# Side-chain chemistry of a minibinder against an Oligoflexus DUF4442 protein

The binding site on the DUF4442 domain-containing protein from Oligoflexus posed a problem of mixed chemistry. Its helices and loops presented leucine, isoleucine and aromatic side chains among several arginines, so a binder had to cover nonpolar surface while accommodating the positive charges beside it.

Target sequence: MALKLQGLMTRIRGWNDGSRNVAREGWDHLSRVPRGKQIFSYLIGRYAPYTGTIGAVVEELREGHSEVSLQDNPKIRNHLQSIHAVALANLAELTGNIALSYSMPPDARFIVSKMEIEYLKKARGKVTGICDCPIPTSNERKTWLVPVDIFNEAGEIVCTAVLHSLVGPKK

The starting design was a helical minibinder of 72 residues that met the site with its first two helices.

Starting sequence: SEEEVRLNHLLNVLAILYNDVMEAVRRGDLGKARFLIMLHENVLRSASKVDADDPEVKQARKDFEEMVRLAQ

Predicted complex (target, then binder):
């Protein structure tokens, strides 16, 4: 099993050599597969386990834009039966990070240095994070403000966030 | 080529899913195993449309049959 995965990665060179935007290629290839959104979202949690703990699904992803849904479930609820604030923060971070990852040049990377969050309404049921993010055109070292709004099924904003994302060259 | 890059990506996904199915089976989490097998089947069909005769696609078909048997 480890040999199969390792051998396959060696033969499928170029996938991880840093010359490609992995998030963009992953989404673009998988979006043409039945249930590709679920597959892509599963893979995010495989590579970022904490991110995957909420079970979110990337619904839309394109340059400068993402939409990520989160189904209300017992694992992410607080004692008042609403979606936990930390689960909403996880959703906001995923929504912003995946939009920026998709949109930035393949020779760029980033780290979130600060996240500002406001909780506006109790969140119950399915919620959706939406990001319209800036599009870095180079790997110039710069902090970008990446806004995320989280909506309930009625279309009301339950949470807003701004990610401070320090973009720079890949190491 | 574009088709080669796409096939390589799908094969990577198949390998990851196989590994995770086998882990779920080992832990006795057959619900998760069956979910991941369904995802594997979808990726396998797409990979087969690119190149059904590729040795790794053929192996992934064998892997699918094994996973289905183990998750019964």
């Amino acid at each position: 099993m480890a040999l199969k995965l390792q051998g396959l990665m060696t033969r499928i060179r170029g996938w991880n050599d840093g010359s490609r935007n992995v998030a963009r290629e992953g989404w673009d290839h998988l979006s043409r597969v039945p249930r590709g959104k679920q597959i892509f979202s599963y893979l995010i949690g495989r590579y970022a386990p904490y991110t995957g703990t909420i079970g979110a699904v990337v619904e839309e992803l394109r340059e400068g834009h993402s939409e990520v849904s989160l189904q209300d479930n017992p694992k992410i609820r607080n004692h008042l039966q609403s979606i936990h604030a930390v689960a909403l923060a996880n959703l906001a971070e995923l929504t912003g990070n995946i939009a920026l990852s998709y949109s930035m040049p393949p020779d760029a990377r980033f780290i979130v240095s600060k996240m500002e969050i406001e909780y506006l309404k109790k969140a119950r049921g399915k919620v959706t994070g939406i990001c319209d993010c800036p599009i870095p055109t180079s790997n110039e070292r710069k902090t970008w403000l990446v806004p995320v709004d989280i909506f309930n099924e009625a279309g009301e904003i339950v949470c807003t966030a701004v990610l401070h994302s320090l973009v720079g060259p890949k190491k | 080529s574009e088709e080669e890059v796409r096939l390589n990506h799908l094969l990577n996904v198949l390998a990851i899913l196989y590994n995770d199915v086998m882990e779920a089976v080992r832990r006795g989490d057959l619900g998760k195993a069956r979910f991941l097998i369904m995802l594997h089947e979808n990726v396998l069909r797409s990979a087969s449309k690119v190149d059904a005769d590729d040795p790794e696609v053929k192996q992934a078909r064998k892997d699918f049959e094994e996973m289905v048997r183990l998750a019964q």

Each subsequent design added one mutation to the current lead, meaning the best design up to that point, and was compared with it. All structures and outcomes were computational predictions, untested by experiment.

## The flank around target His29 and Val33

R6Y, in helix 1, improved predicted binding. The binder's Arg6 had rested against target His29 and hydrogen-bonded to its backbone, but it also held a positive charge near target Arg32. Tyr6 gave up that bond and lay against both residues, while binder His9 gained a hydrogen bond to His29. Replacing charge repulsion with aromatic packing probably helped, and this design became the current lead.

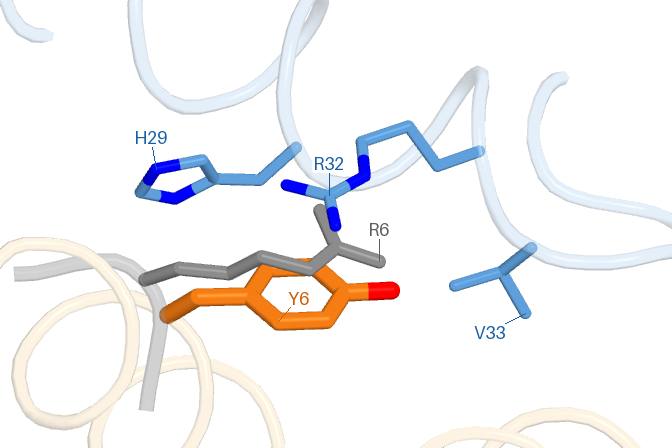
R6Y beside target His29, Arg32 and Val33, with the old side chain in gray, the new one in orange and target residues in blue. Here and below, any dashes link polar atoms that lie close in one sampled model; a bond that most other predictions lack is treated as absent in the text.

S46P, in helix 2, left predicted binding essentially unchanged. Proline touched target Val33 as serine had, suggesting that this contact did not need a hydroxyl group. The lead kept Ser46.

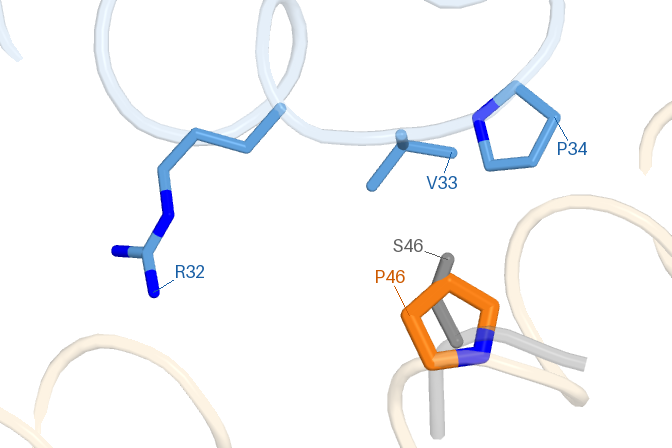
S46P with target Arg32, Val33 and Pro34.

## The patch at target Tyr42 and Arg46

D20P, in helix 1, was about level with the lead by the score and was not adopted. The binder's Asp20 had formed a hydrogen bond with target Tyr42 and a salt bridge with target Arg46. Proline could form neither, and instead met target Leu43 and Arg46 in a shifted pose. Binder Tyr6 lost its packing, while new contacts appeared, including a hydrogen bond from binder Asn8 to target Arg11. These gains may have offset the losses.

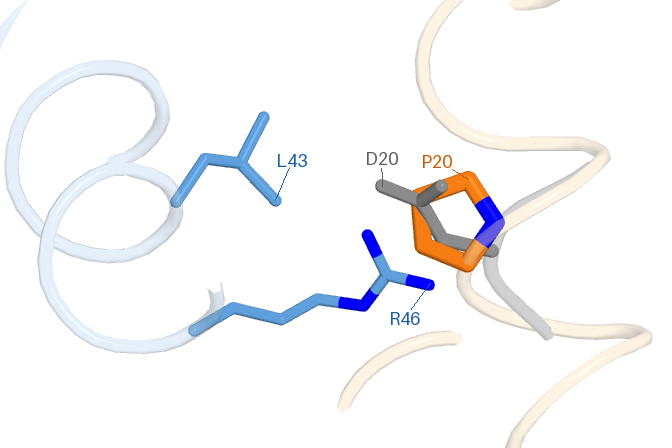
D20P with target Leu43 and Arg46, the old binder laid onto the new pose.

With D20E, predicted binding was greatly reduced. Glutamate preserved the charge and added only a methylene group, yet the binder could no longer be placed reliably on the target. The longer side chain may have fitted poorly against target Tyr42 and Arg46, although there were no dependable contacts to confirm this.

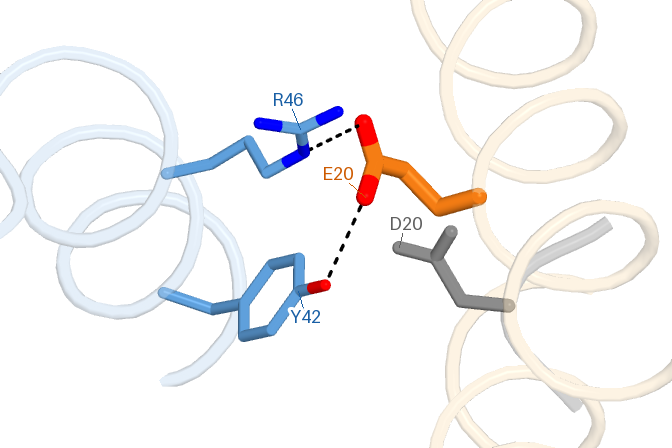
D20E with target Tyr42 and Arg46.

## Packing along the target from His29 to Ile39

M38I made no appreciable difference to predicted binding. Both side chains at this helix 2 position leaned on target Arg35, and an added contact between binder Ile16 and target Leu8 brought no evident benefit. Met38 stayed in the lead.

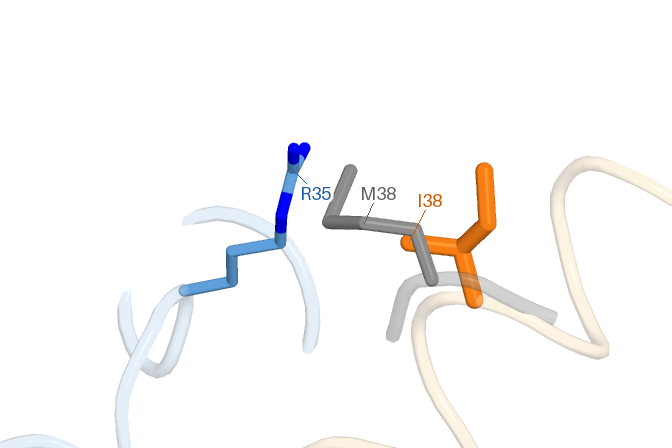
M38I next to target Arg35.

L39I, one residue along, was far inferior by the score. The binder's Leu39 had reached both Arg35 and Ile39 of the target. Isoleucine retained only the latter contact, and binder Val43 lost its own contact with target Ile39, although binder Ile16 again picked up target Leu8. Isoleucine branches closer to the backbone than leucine, so shape and reach seemed to matter even at equal size.

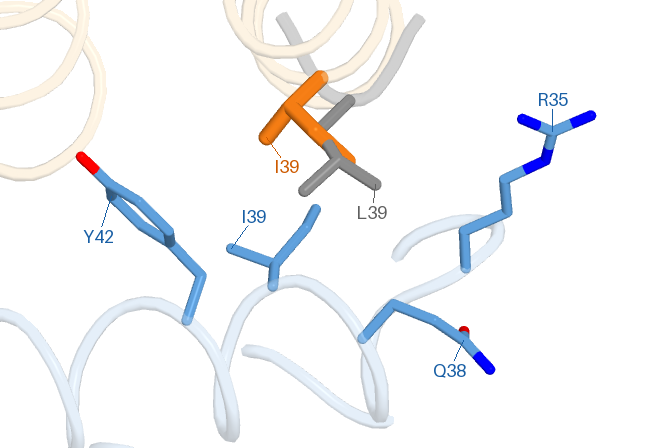
L39I among target Arg35, Gln38, Ile39 and Tyr42.

Back in helix 1, Y6D sharply reduced predicted binding. Aspartate touched target His29 and hydrogen-bonded to it, but the packing against target Arg32 disappeared, as did the bond from binder His9 to His29. The acid formed no salt bridge with Arg32, and apparently offered little in exchange for the ring.

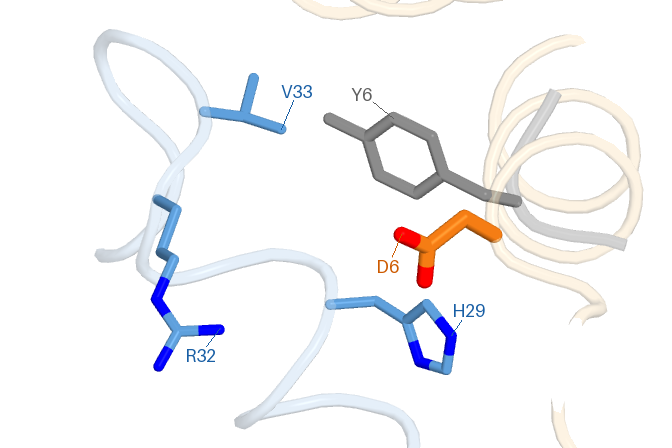
Y6D with target His29, Arg32 and Val33.

The design carrying L39G was inferior to the lead by the score. With no side chain, binder position 39 left target Arg35 and only grazed target Ile39. Binder Val43 and Ser46 also lost their contacts, again suggesting that leucine helped seat helix 2. New contacts elsewhere, including binder Val13 with target Leu30 and binder Lys32 with target Tyr42, may explain why glycine cost less than isoleucine.

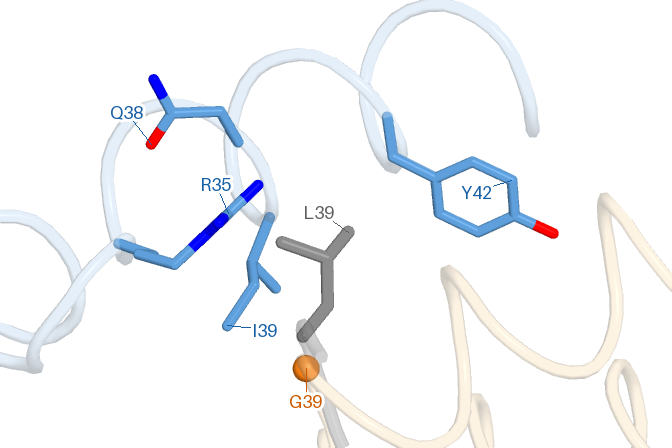
L39G among target Arg35, Gln38, Ile39 and Tyr42.

Y6E reduced predicted binding by a wide margin. Where tyrosine had covered target His29 and Arg32, glutamate scarcely reached His29. Binder His9 also lost its hydrogen bond to that residue and its contact with target Leu30. A longer acid was thus no substitute for the ring either.

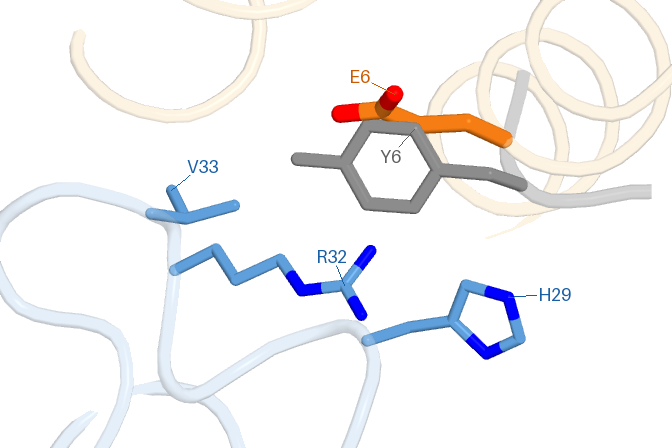
Y6E with target His29, Arg32 and Val33.

L10F, a turn further along helix 1, proved markedly inferior by the score. The binder's Leu10 had only brushed target Leu30 and Val33, and phenylalanine made fuller contact with Val33. However, neighboring binder His9 lost its packing against target Gly26 and Leu30 and its hydrogen bond to His29. The larger ring appeared to gain its contact at the expense of a more useful neighbor.

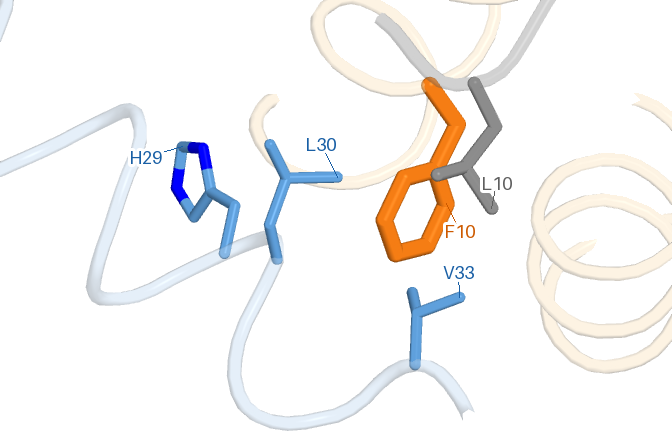
L10F with target His29, Leu30 and Val33.

## Along binder helix 1

Predicted binding improved with N19D. The binder's Asn19 had made only glancing contact with target Met1, and Asp19 had no consistent partner at all. A salt bridge appeared some distance away, between binder Glu2 and target Arg20. Extra negative charge may have suited the arginine-rich site, but the local contacts did not explain the gain. This design, carrying R6Y/N19D, became the current lead.

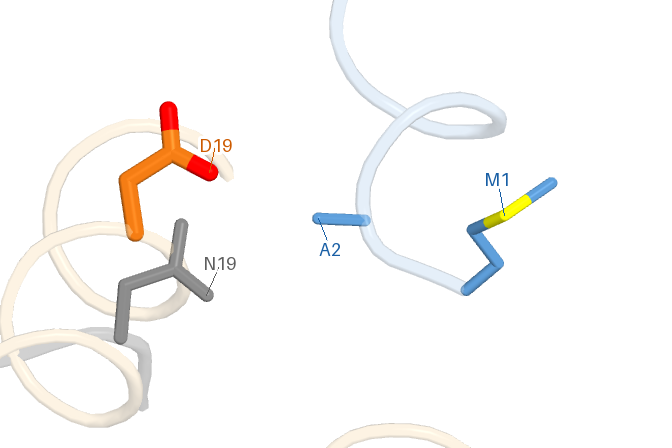
N19D near target Met1 and Ala2.

V5R left predicted binding about the same and was not carried forward. Like valine, arginine lay against target Arg20, and it added a salt bridge to target Glu25. It also brought a like charge close to Arg20, whose salt bridge with binder Glu2 was lost. Elsewhere, binder Asn12 gained a hydrogen bond to the backbone of target Arg11 and binder Tyr18 left target Ala2. The gains and losses plausibly cancelled.

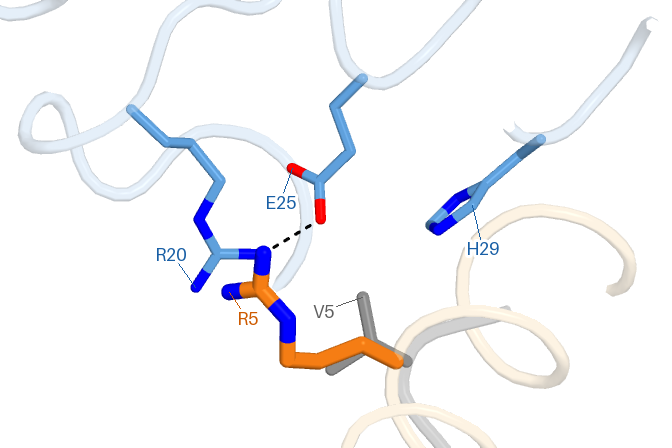
V5R with target Arg20, Glu25 and His29.

By the score, Y6S was far inferior to the lead. Serine made only marginal contact with target His29 and none with Arg32. The start of helix 1 also lost the salt bridges from binder Glu2 to target Arg20 and from binder Glu3 to target Arg32, along with the packing of binder Val5. The tyrosine ring therefore seemed to support the contacts around it.

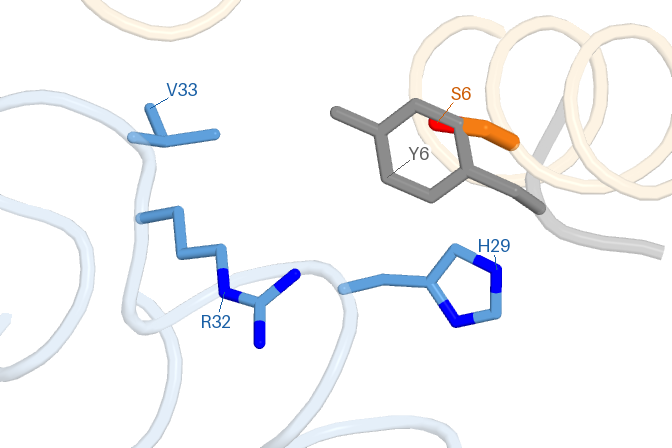
Y6S with target His29, Arg32 and Val33.

L17E caused a large reduction in predicted binding. The binder's Leu17 had rested against target Tyr42, whereas the glutamate design had no trustworthy bound arrangement. The cost of stripping water from a charged group at a nonpolar contact was a possible cause.

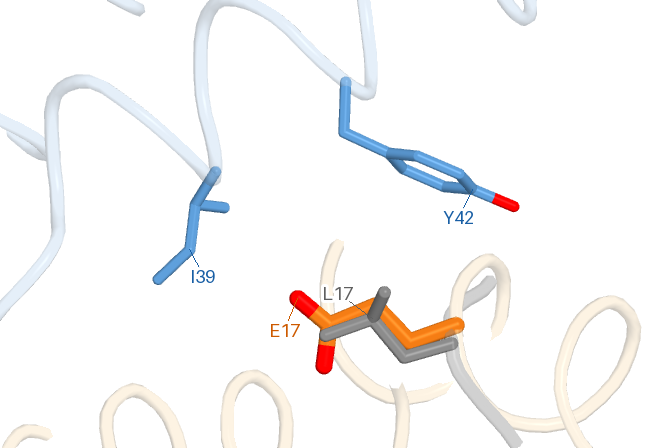
L17E with target Ile39 and Tyr42, the variant laid onto the earlier design's pose.

## The loop at target Pro34

Predicted binding was effectively unchanged by N42H, in helix 2. The binder's Asn42 had touched target Pro34, and histidine extended the contact to target Arg35 without a clear benefit. The lead retained asparagine.

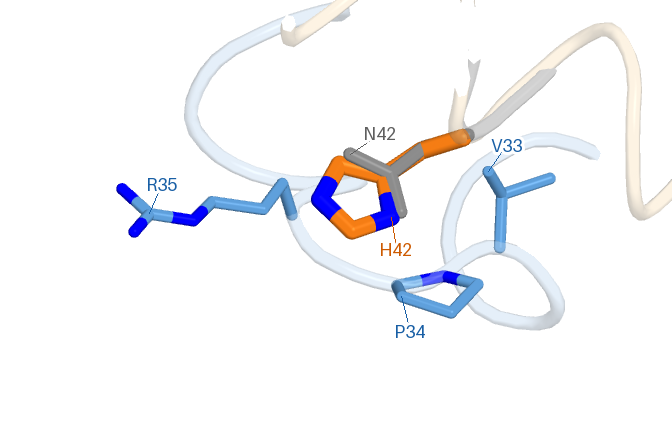
N42H with target Val33, Pro34 and Arg35.

N42P roughly matched the lead by the score and was also set aside. Proline met target Pro34 and Arg35, and binder Leu39 gained contact with target Tyr42. The offsetting losses included the salt bridges from binder Glu2 to target Arg20 and from binder Glu56 to target Arg11. The asparagine amide itself appeared dispensable.

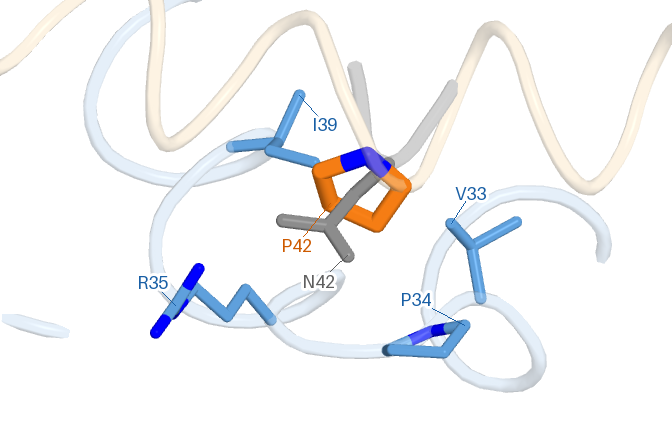
N42P with target Val33, Pro34, Arg35 and Ile39.

N42W strongly reduced predicted binding. No reliable pose emerged, so the fate of the contact with target Pro34 could not be read. Since asparagine, histidine and proline had all been accommodated, tryptophan was probably too bulky for the space beside this loop.

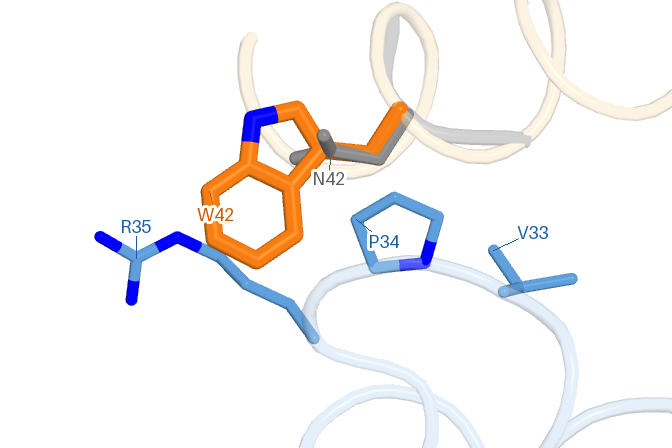
N42W with target Val33, Pro34 and Arg35, the variant laid onto the earlier design's pose.

## The surface around target Trp15

H9I produced little change in predicted binding, and the lead kept His9. This helix 1 histidine had contacted target Ile12, Trp15, Gly26, His29 and Leu30, with a hydrogen bond to His29. Isoleucine preserved the packing except at Gly26 but could not form the bond. The salt bridge from binder Glu3 to target Arg32 and the contact of binder Tyr18 with target Ala2 also disappeared. Nonpolar packing apparently could stand in for the histidine's polar interaction.

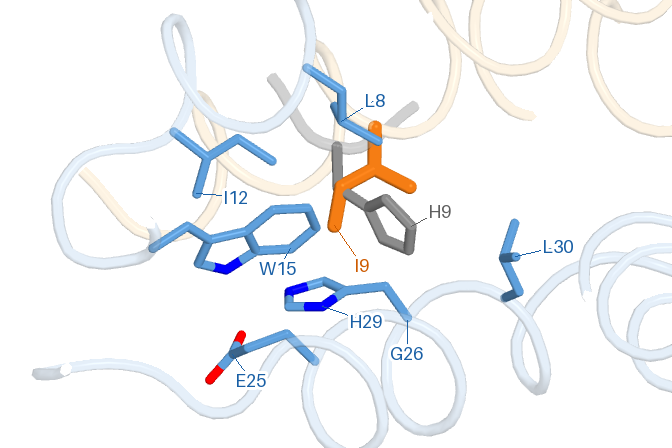
H9I among target residues including Ile12, Trp15, Gly26, His29 and Leu30.

## The interface as a whole

The best design overall was R6Y/N19D. It was far superior to the starting design by the score, and its interface was predicted with confidence.

Final sequence: SEEEVYLNHLLNVLAILYDDVMEAVRRGDLGKARFLIMLHENVLRSASKVDADDPEVKQARKDFEEMVRLAQ

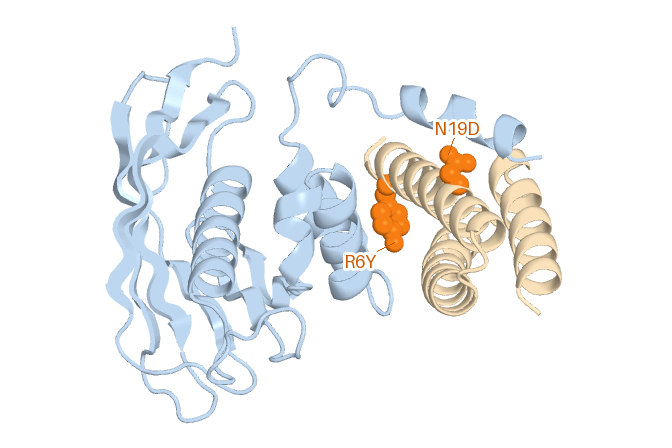
The whole final complex, with the target in pale blue, the binder in pale orange and the side chains changed by R6Y/N19D as orange spheres.

The predictions favored a closely fitted nonpolar face. On helix 1, that meant an aromatic Tyr6 across target His29 and Arg32, histidine or isoleucine at position 9 against target Trp15 and its neighbors, and Leu17 against target Tyr42. On helix 2, it meant Leu39 against target Ile39. Binder Val13, Ile16, Leu36 and Val43 extended this face in the model, although their importance was not tested by mutation.

Around that face, the favored design paired acids with the target's arginines: binder Glu2 with Arg20, Glu3 with Arg32, Asp20 with Arg46 and, from helix 3, Glu56 with Arg11. Each of these bridges was absent from some design that held level, so none appeared indispensable. Aspartate was also preferred to asparagine at position 19, despite having no steady partner. Binder positions 5, 38, 42 and 46 allowed some variation without a gain.

The predictions argued against small or acidic residues at binder position 6, glutamate at 17 or 20, isoleucine or glycine at 39, and the added bulk of phenylalanine at 10 or tryptophan at 42. At this arginine-rich site, they favored added negative charge only where it left the aromatic and nonpolar packing intact.